# Minibinder substitutions against toxin CcdB

The target is toxin CcdB from Rhodospirillales.

Target sequence: MAQFDVHRNRGATRSGTPYLVVVQSQRFDASKRRVVVPLLAADAVQTAEPSLTPTFVVERRDVLLNPLQLASVPAEQLGERVCSLADDSDRIVAAIDLLISRAWG

Starting binder sequence: SGLLEELLRRVLAAKNADELSDALVAFIQAYGRAPEEELKREFGNDPELAKRFFSKMLEDLIELANDDSEEAFRKYAREAIEMIEEVLRRN

The two are predicted to dock like this:
Amino acid sequence: MAQFDVHRNRGATRSGTPYLVVVQSQRFDASKRRVVVPLLAADAVQTAEPSLTPTFVVERRDVLLNPLQLASVPAEQLGERVCSLADDSDRIVAAIDLLISRAWG
Amino acid sequence: SGLLEELLRRVLAAKNADELSDALVAFIQAYGRAPEEELKREFGNDPELAKRFFSKMLEDLIELANDDSEEAFRKYAREAIEMIEEVLRRN
Repeated sequence: MAQFDVHRNRGATRSGTPYLVVVQSQRFDASKRRVVVPLLAADAVQTAEPSLTPTFVVERRDVLLNPLQLASVPAEQLGERVCSLADDSDRIVAAIDLLISRAWG
Repeated sequence: SGLLEELLRRVLAAKNADELSDALVAFIQAYGRAPEEELKREFGNDPELAKRFFSKMLEDLIELANDDSEEAFRKYAREAIEMIEEVLRRN
């Protein structure tokens, strides 16, 4: 599993959260856990913070990256790899950076 | 109780790397959802301290995903307790 790979979600929330994107660097790929951010079905969510929740296209569907649900999950929760978002990684990193920095004042 | 007190409580109760990871995830998500006024209160109106603290917790979560040994658990739990207590002491 490589950084910014998109996997199907095999967990209990897969109906509203069809995909997970791996944000863990590749040097940690051998571990039993993955740090992921959910990709939500865009028609299933309400968002007040579009810059924190950028939209991507996965399998011809609009999906919404939600860093507020960043999690560490067992590797077995990741199903089939369906694509890579590495070419759009700057947008993923920017969303995580906004979470880190939080706008103060 | 605030974000840091809740994180401290969960870190003190954690028995292994998985439970520590759960505590860090809970903090990261709560930080992202917290109002600006709450973050200012928690971190003494010091945004650079807040960013360094958050970045360290995220880095440790990533390291724990790669290394769930007892040694890693004890190291990162001790470091988190020390960092939390230092921030709480400054207030």

All structures and outcomes here are computed predictions, and none has been confirmed by experiment.

## R33W + K40R

Set against the starting design, which is the first reference, the R33W + K40R mutant is a weaker predicted binder. In helix 2, binder R33 lies against target L68 and hydrogen bonds to its backbone, whereas tryptophan keeps only the packing. In helix 3, binder position 40 meets target W104 as either lysine or arginine, but binder E36 loses touch with that ring. Neither substitution can be singled out, and both are dropped.

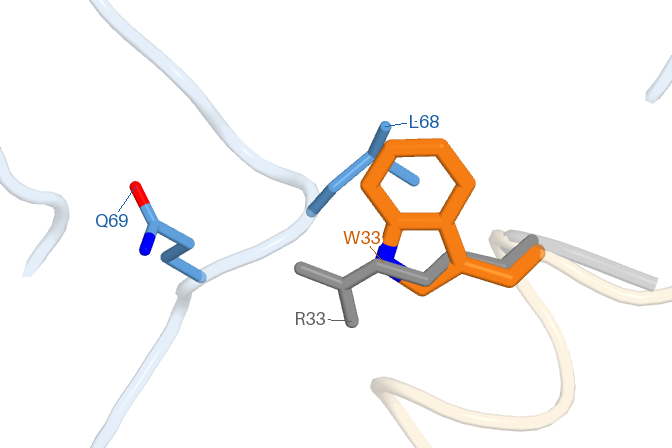
R33W near target L68 and Q69, with the old side chain gray, the new one orange and target residues blue. Here and below, any dashes link polar atoms that lie close in one sampled model; some don't hold up in repeat predictions, and the text doesn't count them.

## K51S + L61A

K51S + L61A likely disfavors complex formation strongly. Both sites are in binder helix 4, where K51 rests on target I100 and S101, and L61 on target V35 and S72. The mutant cannot be placed reliably on the target. Shortening both side chains may remove too much packing surface, and the reference stays.

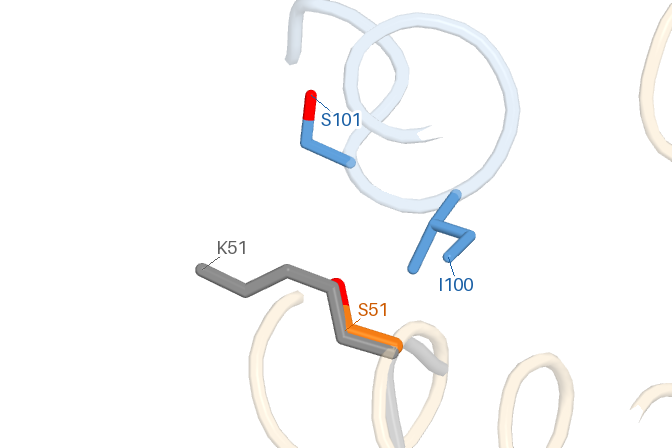
K51S laid onto the earlier design's pose, with target I100 and S101.

## P47V + I62R

P47V + I62R renders the binder much less sticky toward the target in the prediction. In helix 4, binder P47 touches target W104 and binder I62 touches target V35, but the mutant has no dependable binding arrangement. A charge beside the nonpolar valine could be costly, as could losing proline's rigid ring. Neither substitution is kept.

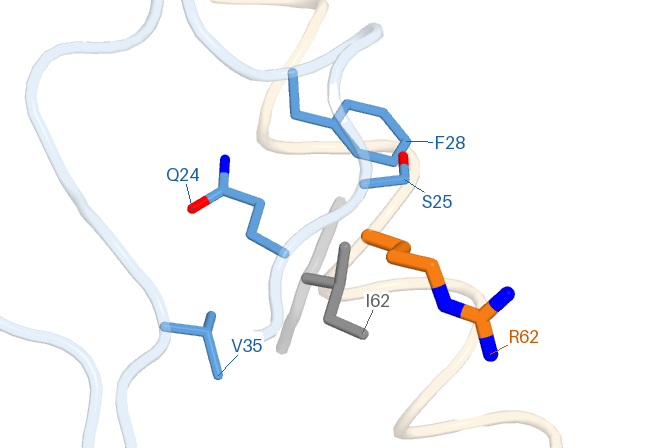
I62R laid onto the earlier design's pose, with target Q24, S25, F28 and V35.

## F43M + L58A

Predicted affinity following F43M + L58A turns out far lower. Methionine at binder position 43, in helix 3, still reaches target W104 as phenylalanine does. In helix 4, binder L58 touches target L70, while alanine has no consistent partner. Binder E36 and L39 also lose W104, although binder K40 gains a hydrogen bond to the target A103 backbone. Thinner hydrophobic packing is a plausible cause, and the pair is discarded.

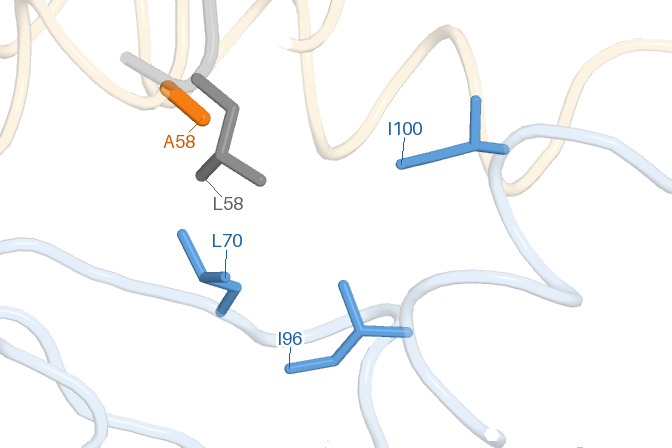
L58A with target L70, I96 and I100.

## A65K

In this binder, A65K sharply reduces predicted binding. Binder A65, in helix 4, sits against target R33 and hydrogen bonds through its backbone to target S31. With lysine, no convincing complex emerges. A long, positive side chain probably crowds this spot and may be repelled by the target's arginine, so alanine stays.

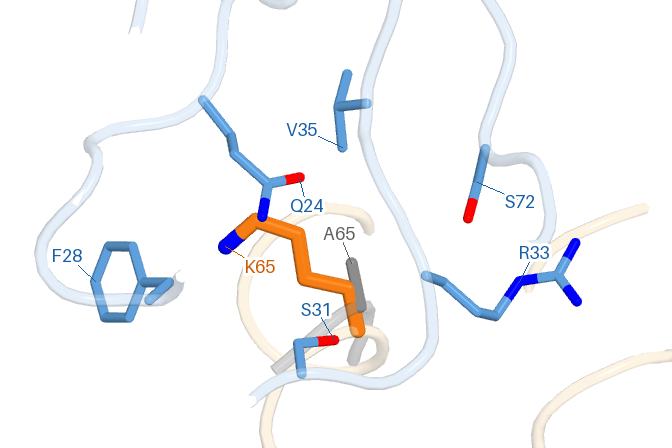
A65K with target Q24, F28, S31, R33, V35 and S72.

## K40Q + I62Y

The K40Q + I62Y mutant is a stronger predicted binder than the reference. Binder Q40 keeps lysine's contact with target W104 and adds a hydrogen bond to the target A103 backbone. Binder Y62 extends beyond target V35, isoleucine's only partner, to V23 and Q24, suggesting that a broad ring fills this patch better.

Elsewhere, binder N45 gains a hydrogen bond to W104, binder E36 and L39 lose that ring, and binder A65 loses its bond to target S31. The gain cannot be divided between the substitutions, and both enter the new reference.

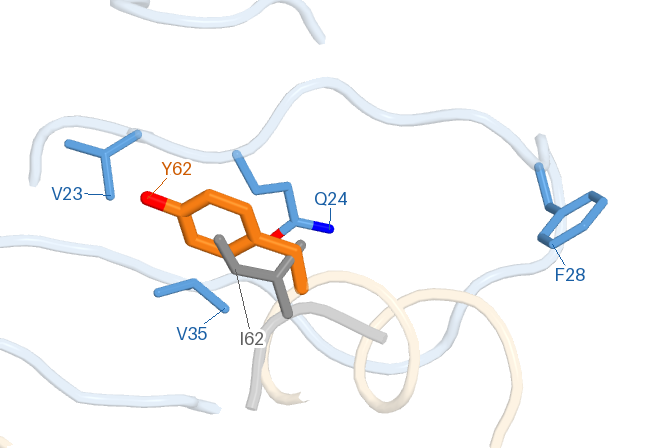
I62Y with target V23, Q24, F28 and V35.

## Q40E

Q40E likely disfavors complex formation. Glutamate at binder position 40 still lies on target W104, but the hydrogen bond to the target A103 backbone disappears, as does the one from binder N45 to W104. Glutamine's amide can donate a hydrogen bond and a carboxylate cannot, which may explain the decline. Q40 is retained.

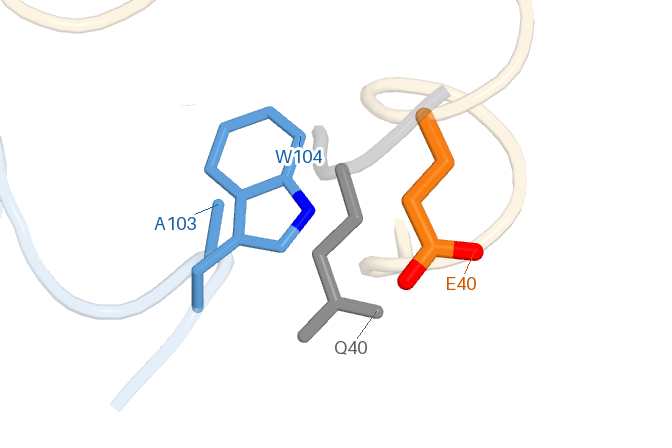
Q40E with target A103 and W104.

## F54A

F54A renders the binder stickier toward the target in the model. Binder position 54, in helix 4, touches target I100 with either side chain. With alanine there, binder L58 also reaches I100, and binder E36 and L39 return to target W104. Removing the ring may let the surfaces settle together, apparently outweighing losses that include binder I28's contact with target L70 and binder Q40's bond to target A103. This mutant becomes the reference.

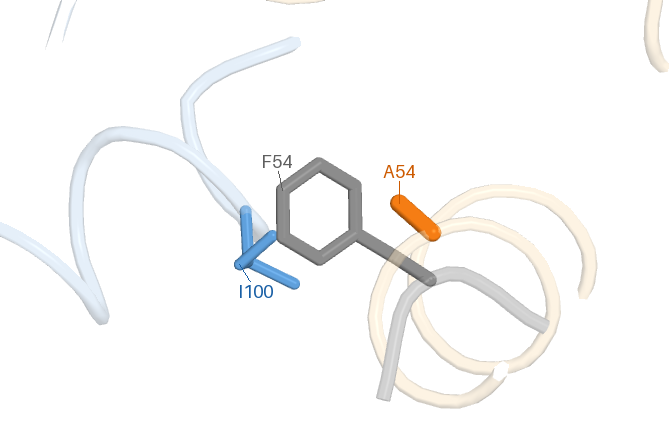
F54A with target I100.

## N45G

Predicted affinity following N45G turns out essentially unchanged. In the current reference, binder N45 occupies a loop and has no persistent contact with the target, and glycine only grazes target W104. There seems to be little to lose by removing this side chain, but nothing is gained, so N45 stays.

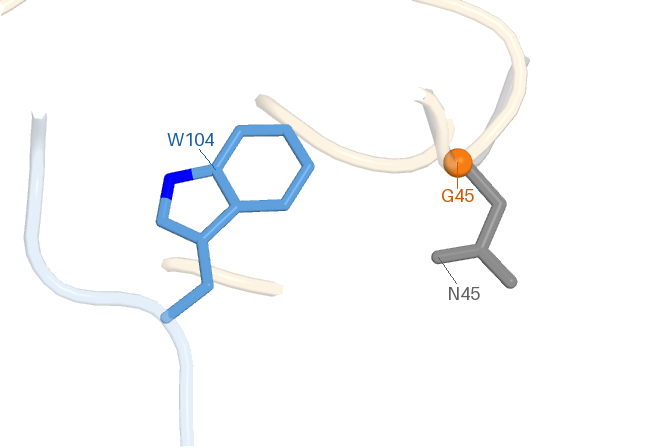
N45G with target W104.

## Q29E + A50L

In this binder, Q29E + A50L greatly reduces predicted binding. Binder Q29, in helix 2, hydrogen bonds to the target L70 backbone, while glutamate merely brushes target L68 and Q69. Binder A50, in helix 4, sits against target W104, but leucine does not hold that contact, and binder E36 and L39 lose it too. A missing donor, excess bulk beside the tryptophan, or both could be responsible. The pair is dropped.

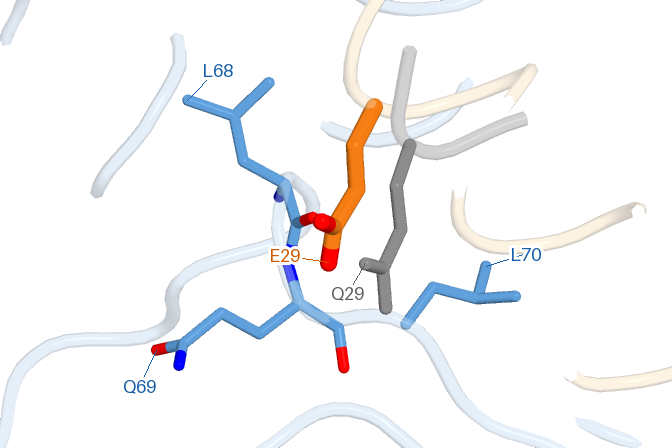
Q29E with target L68, Q69 and L70.

## Q40E again

Set against the reference that now carries A54, the Q40E mutant is a roughly equivalent predicted binder. Binder Q40 touches target W104, and glutamate has no regular partner. The glutamine's hydrogen bond to target A103 is already absent in this background, which may be why the same substitution now costs so little. The reference keeps Q40.

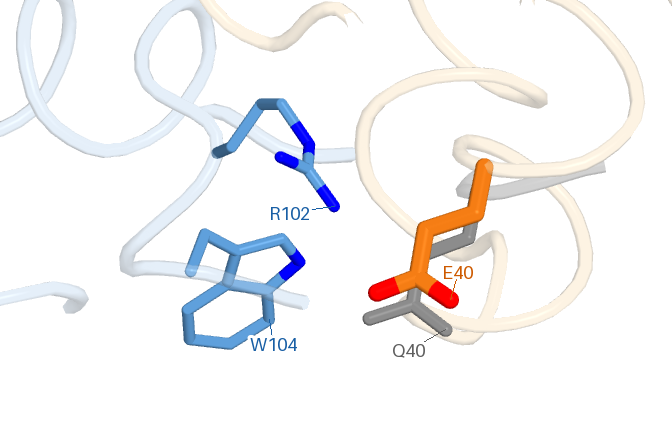
Q40E with target R102 and W104.

## E36V

E36V likely disfavors complex formation by a wide margin. Binder E36, early in helix 3, lies against target W104, and the valine mutant yields no reliable placement. That contact alone is a poor explanation, since K40Q + I62Y improves without it. Valine's branched side chain may suit the helix badly, or the negative charge may matter near target R102. Glutamate stays.

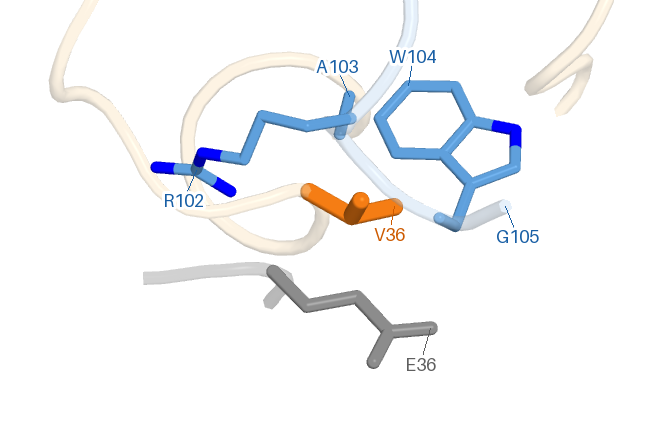
E36V laid onto the earlier design's pose, with target R102, A103, W104 and G105.

## D18P + D22S

D18P + D22S is predicted to render the binder far less sticky toward the target. In helix 2, binder D18 forms a salt bridge with target R33, and binder D22 just reaches the same arginine. Neither replacement keeps a steady contact. Losing both negative charges there is a likely cause, though proline may also alter the helix. Both aspartates are retained.

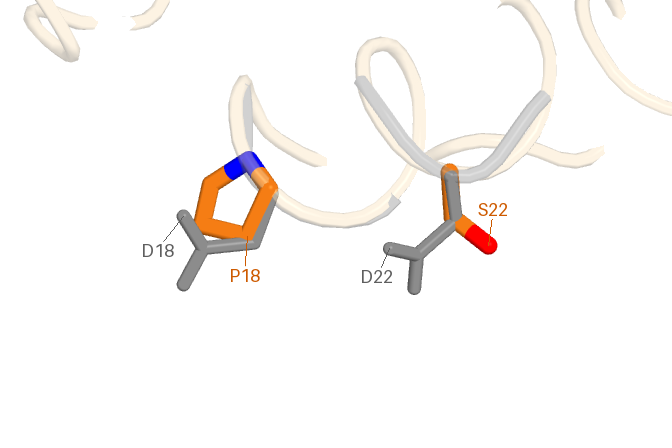
D18P + D22S, with the old binder laid onto the new pose and no target residue close enough to be drawn.

## Y62F

Modelled affinity following Y62F turns out about the same. Phenylalanine at binder position 62 covers target V23, Q24 and V35 just as tyrosine does. This suggests that the ring does the work and the hydroxyl adds little. Y62 remains in the reference.

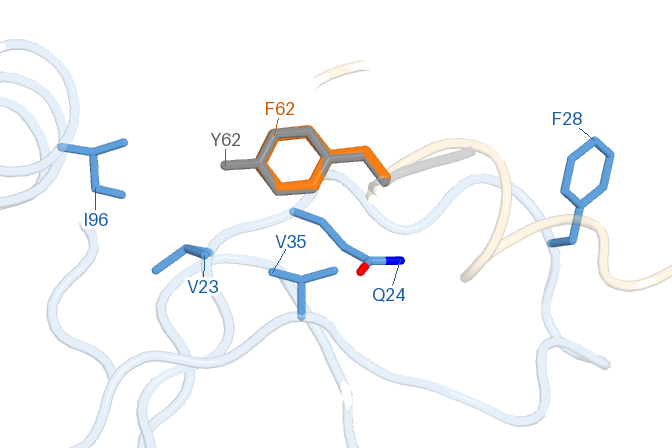
Y62F with target V23, Q24, F28, V35 and I96.

## R33K + E63R

In this binder, R33K + E63R does not appreciably alter predicted binding. Binder K33 still rests on target L68 but lacks arginine's hydrogen bond to its backbone. Binder position 63, in helix 4, has no stable partner with either charge in this background. Unless the substitutions offset each other, that bond is dispensable and would not alone explain the R33W + K40R result. Neither is adopted.

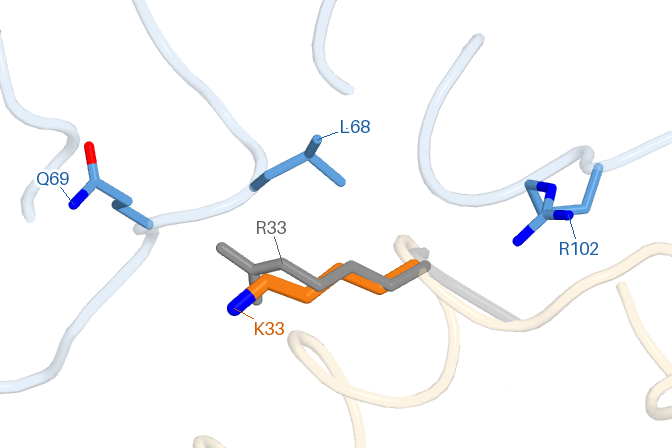
R33K with target L68, Q69 and R102.

## G32Q + K51R

The G32Q + K51R mutant is a much weaker predicted binder than the reference. Binder position 32, in helix 2, keeps its backbone hydrogen bond to target R102, and glutamine adds contacts with target L68 and L99. Binder K51 packs against target S101, while arginine only skims I100, S101 and W104. The new glutamine may be wedged among the leucines, but the contacts do not settle the cause. Both substitutions are discarded.

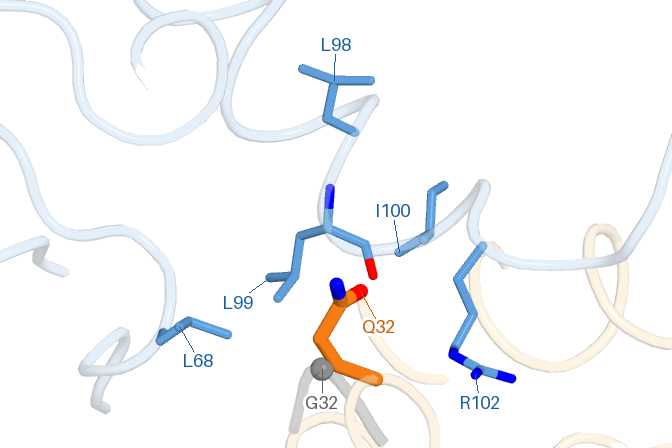
G32Q with target L68, L98, L99, I100 and R102.

## P47F + K51N

P47F + K51N likely leaves complex formation unaffected. Binder F47 spreads from target W104, proline's partner, onto R102 and A103. Binder N51 keeps the contact with target S101 and adds a hydrogen bond to the R102 backbone. At the other end of helix 4, binder N66 loses its bond to target Q24, which may offset these additions. The reference stands.

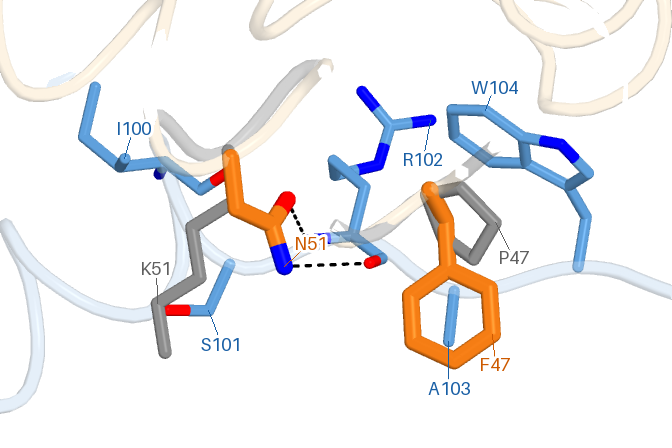
P47F + K51N with target I100, S101, R102, A103 and W104.

## Q29R

Q29R renders the binder no more or less sticky toward the target in the prediction. Binder R29 preserves glutamine's hydrogen bond to the target L70 backbone and adds packing and a backbone bond at target Q69. Both side chains can donate hydrogen bonds, which may be what counts here. The extra contacts bring no clear gain, so Q29 stays.

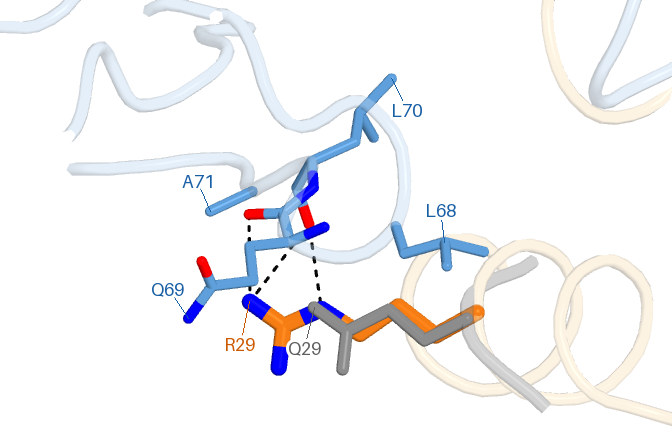
Q29R with target L68, Q69, L70 and A71.

## Resulting design

The best design carries K40Q + F54A + I62Y. Its interface is modelled with confidence, and its predicted binding is far stronger than that of the starting design.

Final binder sequence: SGLLEELLRRVLAAKNADELSDALVAFIQAYGRAPEEELQREFGNDPELAKRFASKMLEDLYELANDDSEEAFRKYAREAIEMIEEVLRRN

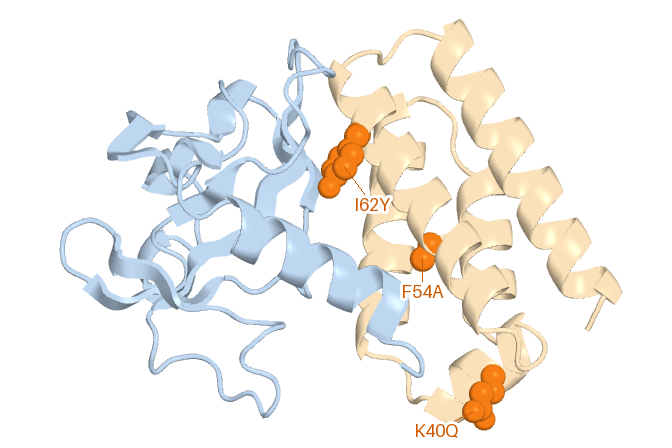
The whole final complex, with the target pale blue, the binder pale orange and side chains that differ from the start as orange spheres.

## What the predictions favor against CcdB

The predictions favor a close fit around target I100 to W104. Binder E36, L39, Q40, P47 and A50 surround W104, while the binder backbone at Y31, G32 and A34 hydrogen bonds to target R102. Target I100 is best met by alanine at binder position 54, alongside Y31 and L58. Over target V23, Q24 and V35, an aromatic ring at binder position 62 appears suitable, either tyrosine or phenylalanine, with binder L61 also on V35.

Among polar contacts, the models favor a donor such as glutamine or arginine at binder position 29 for the target L70 backbone. Target R33 appears best served by the acidic binder D18 and the small binder A65.

The clearest substitutions to avoid are A65K and E36V, along with Q40E wherever the glutamine bonds to target A103. Enlarging binder G32 or A50, trimming L58 or L61, placing arginine at 62 and removing the aspartates at 18 and 22 also look risky, although each is seen only in a paired substitution. Extra contacts alone do not ensure better predicted binding to this target.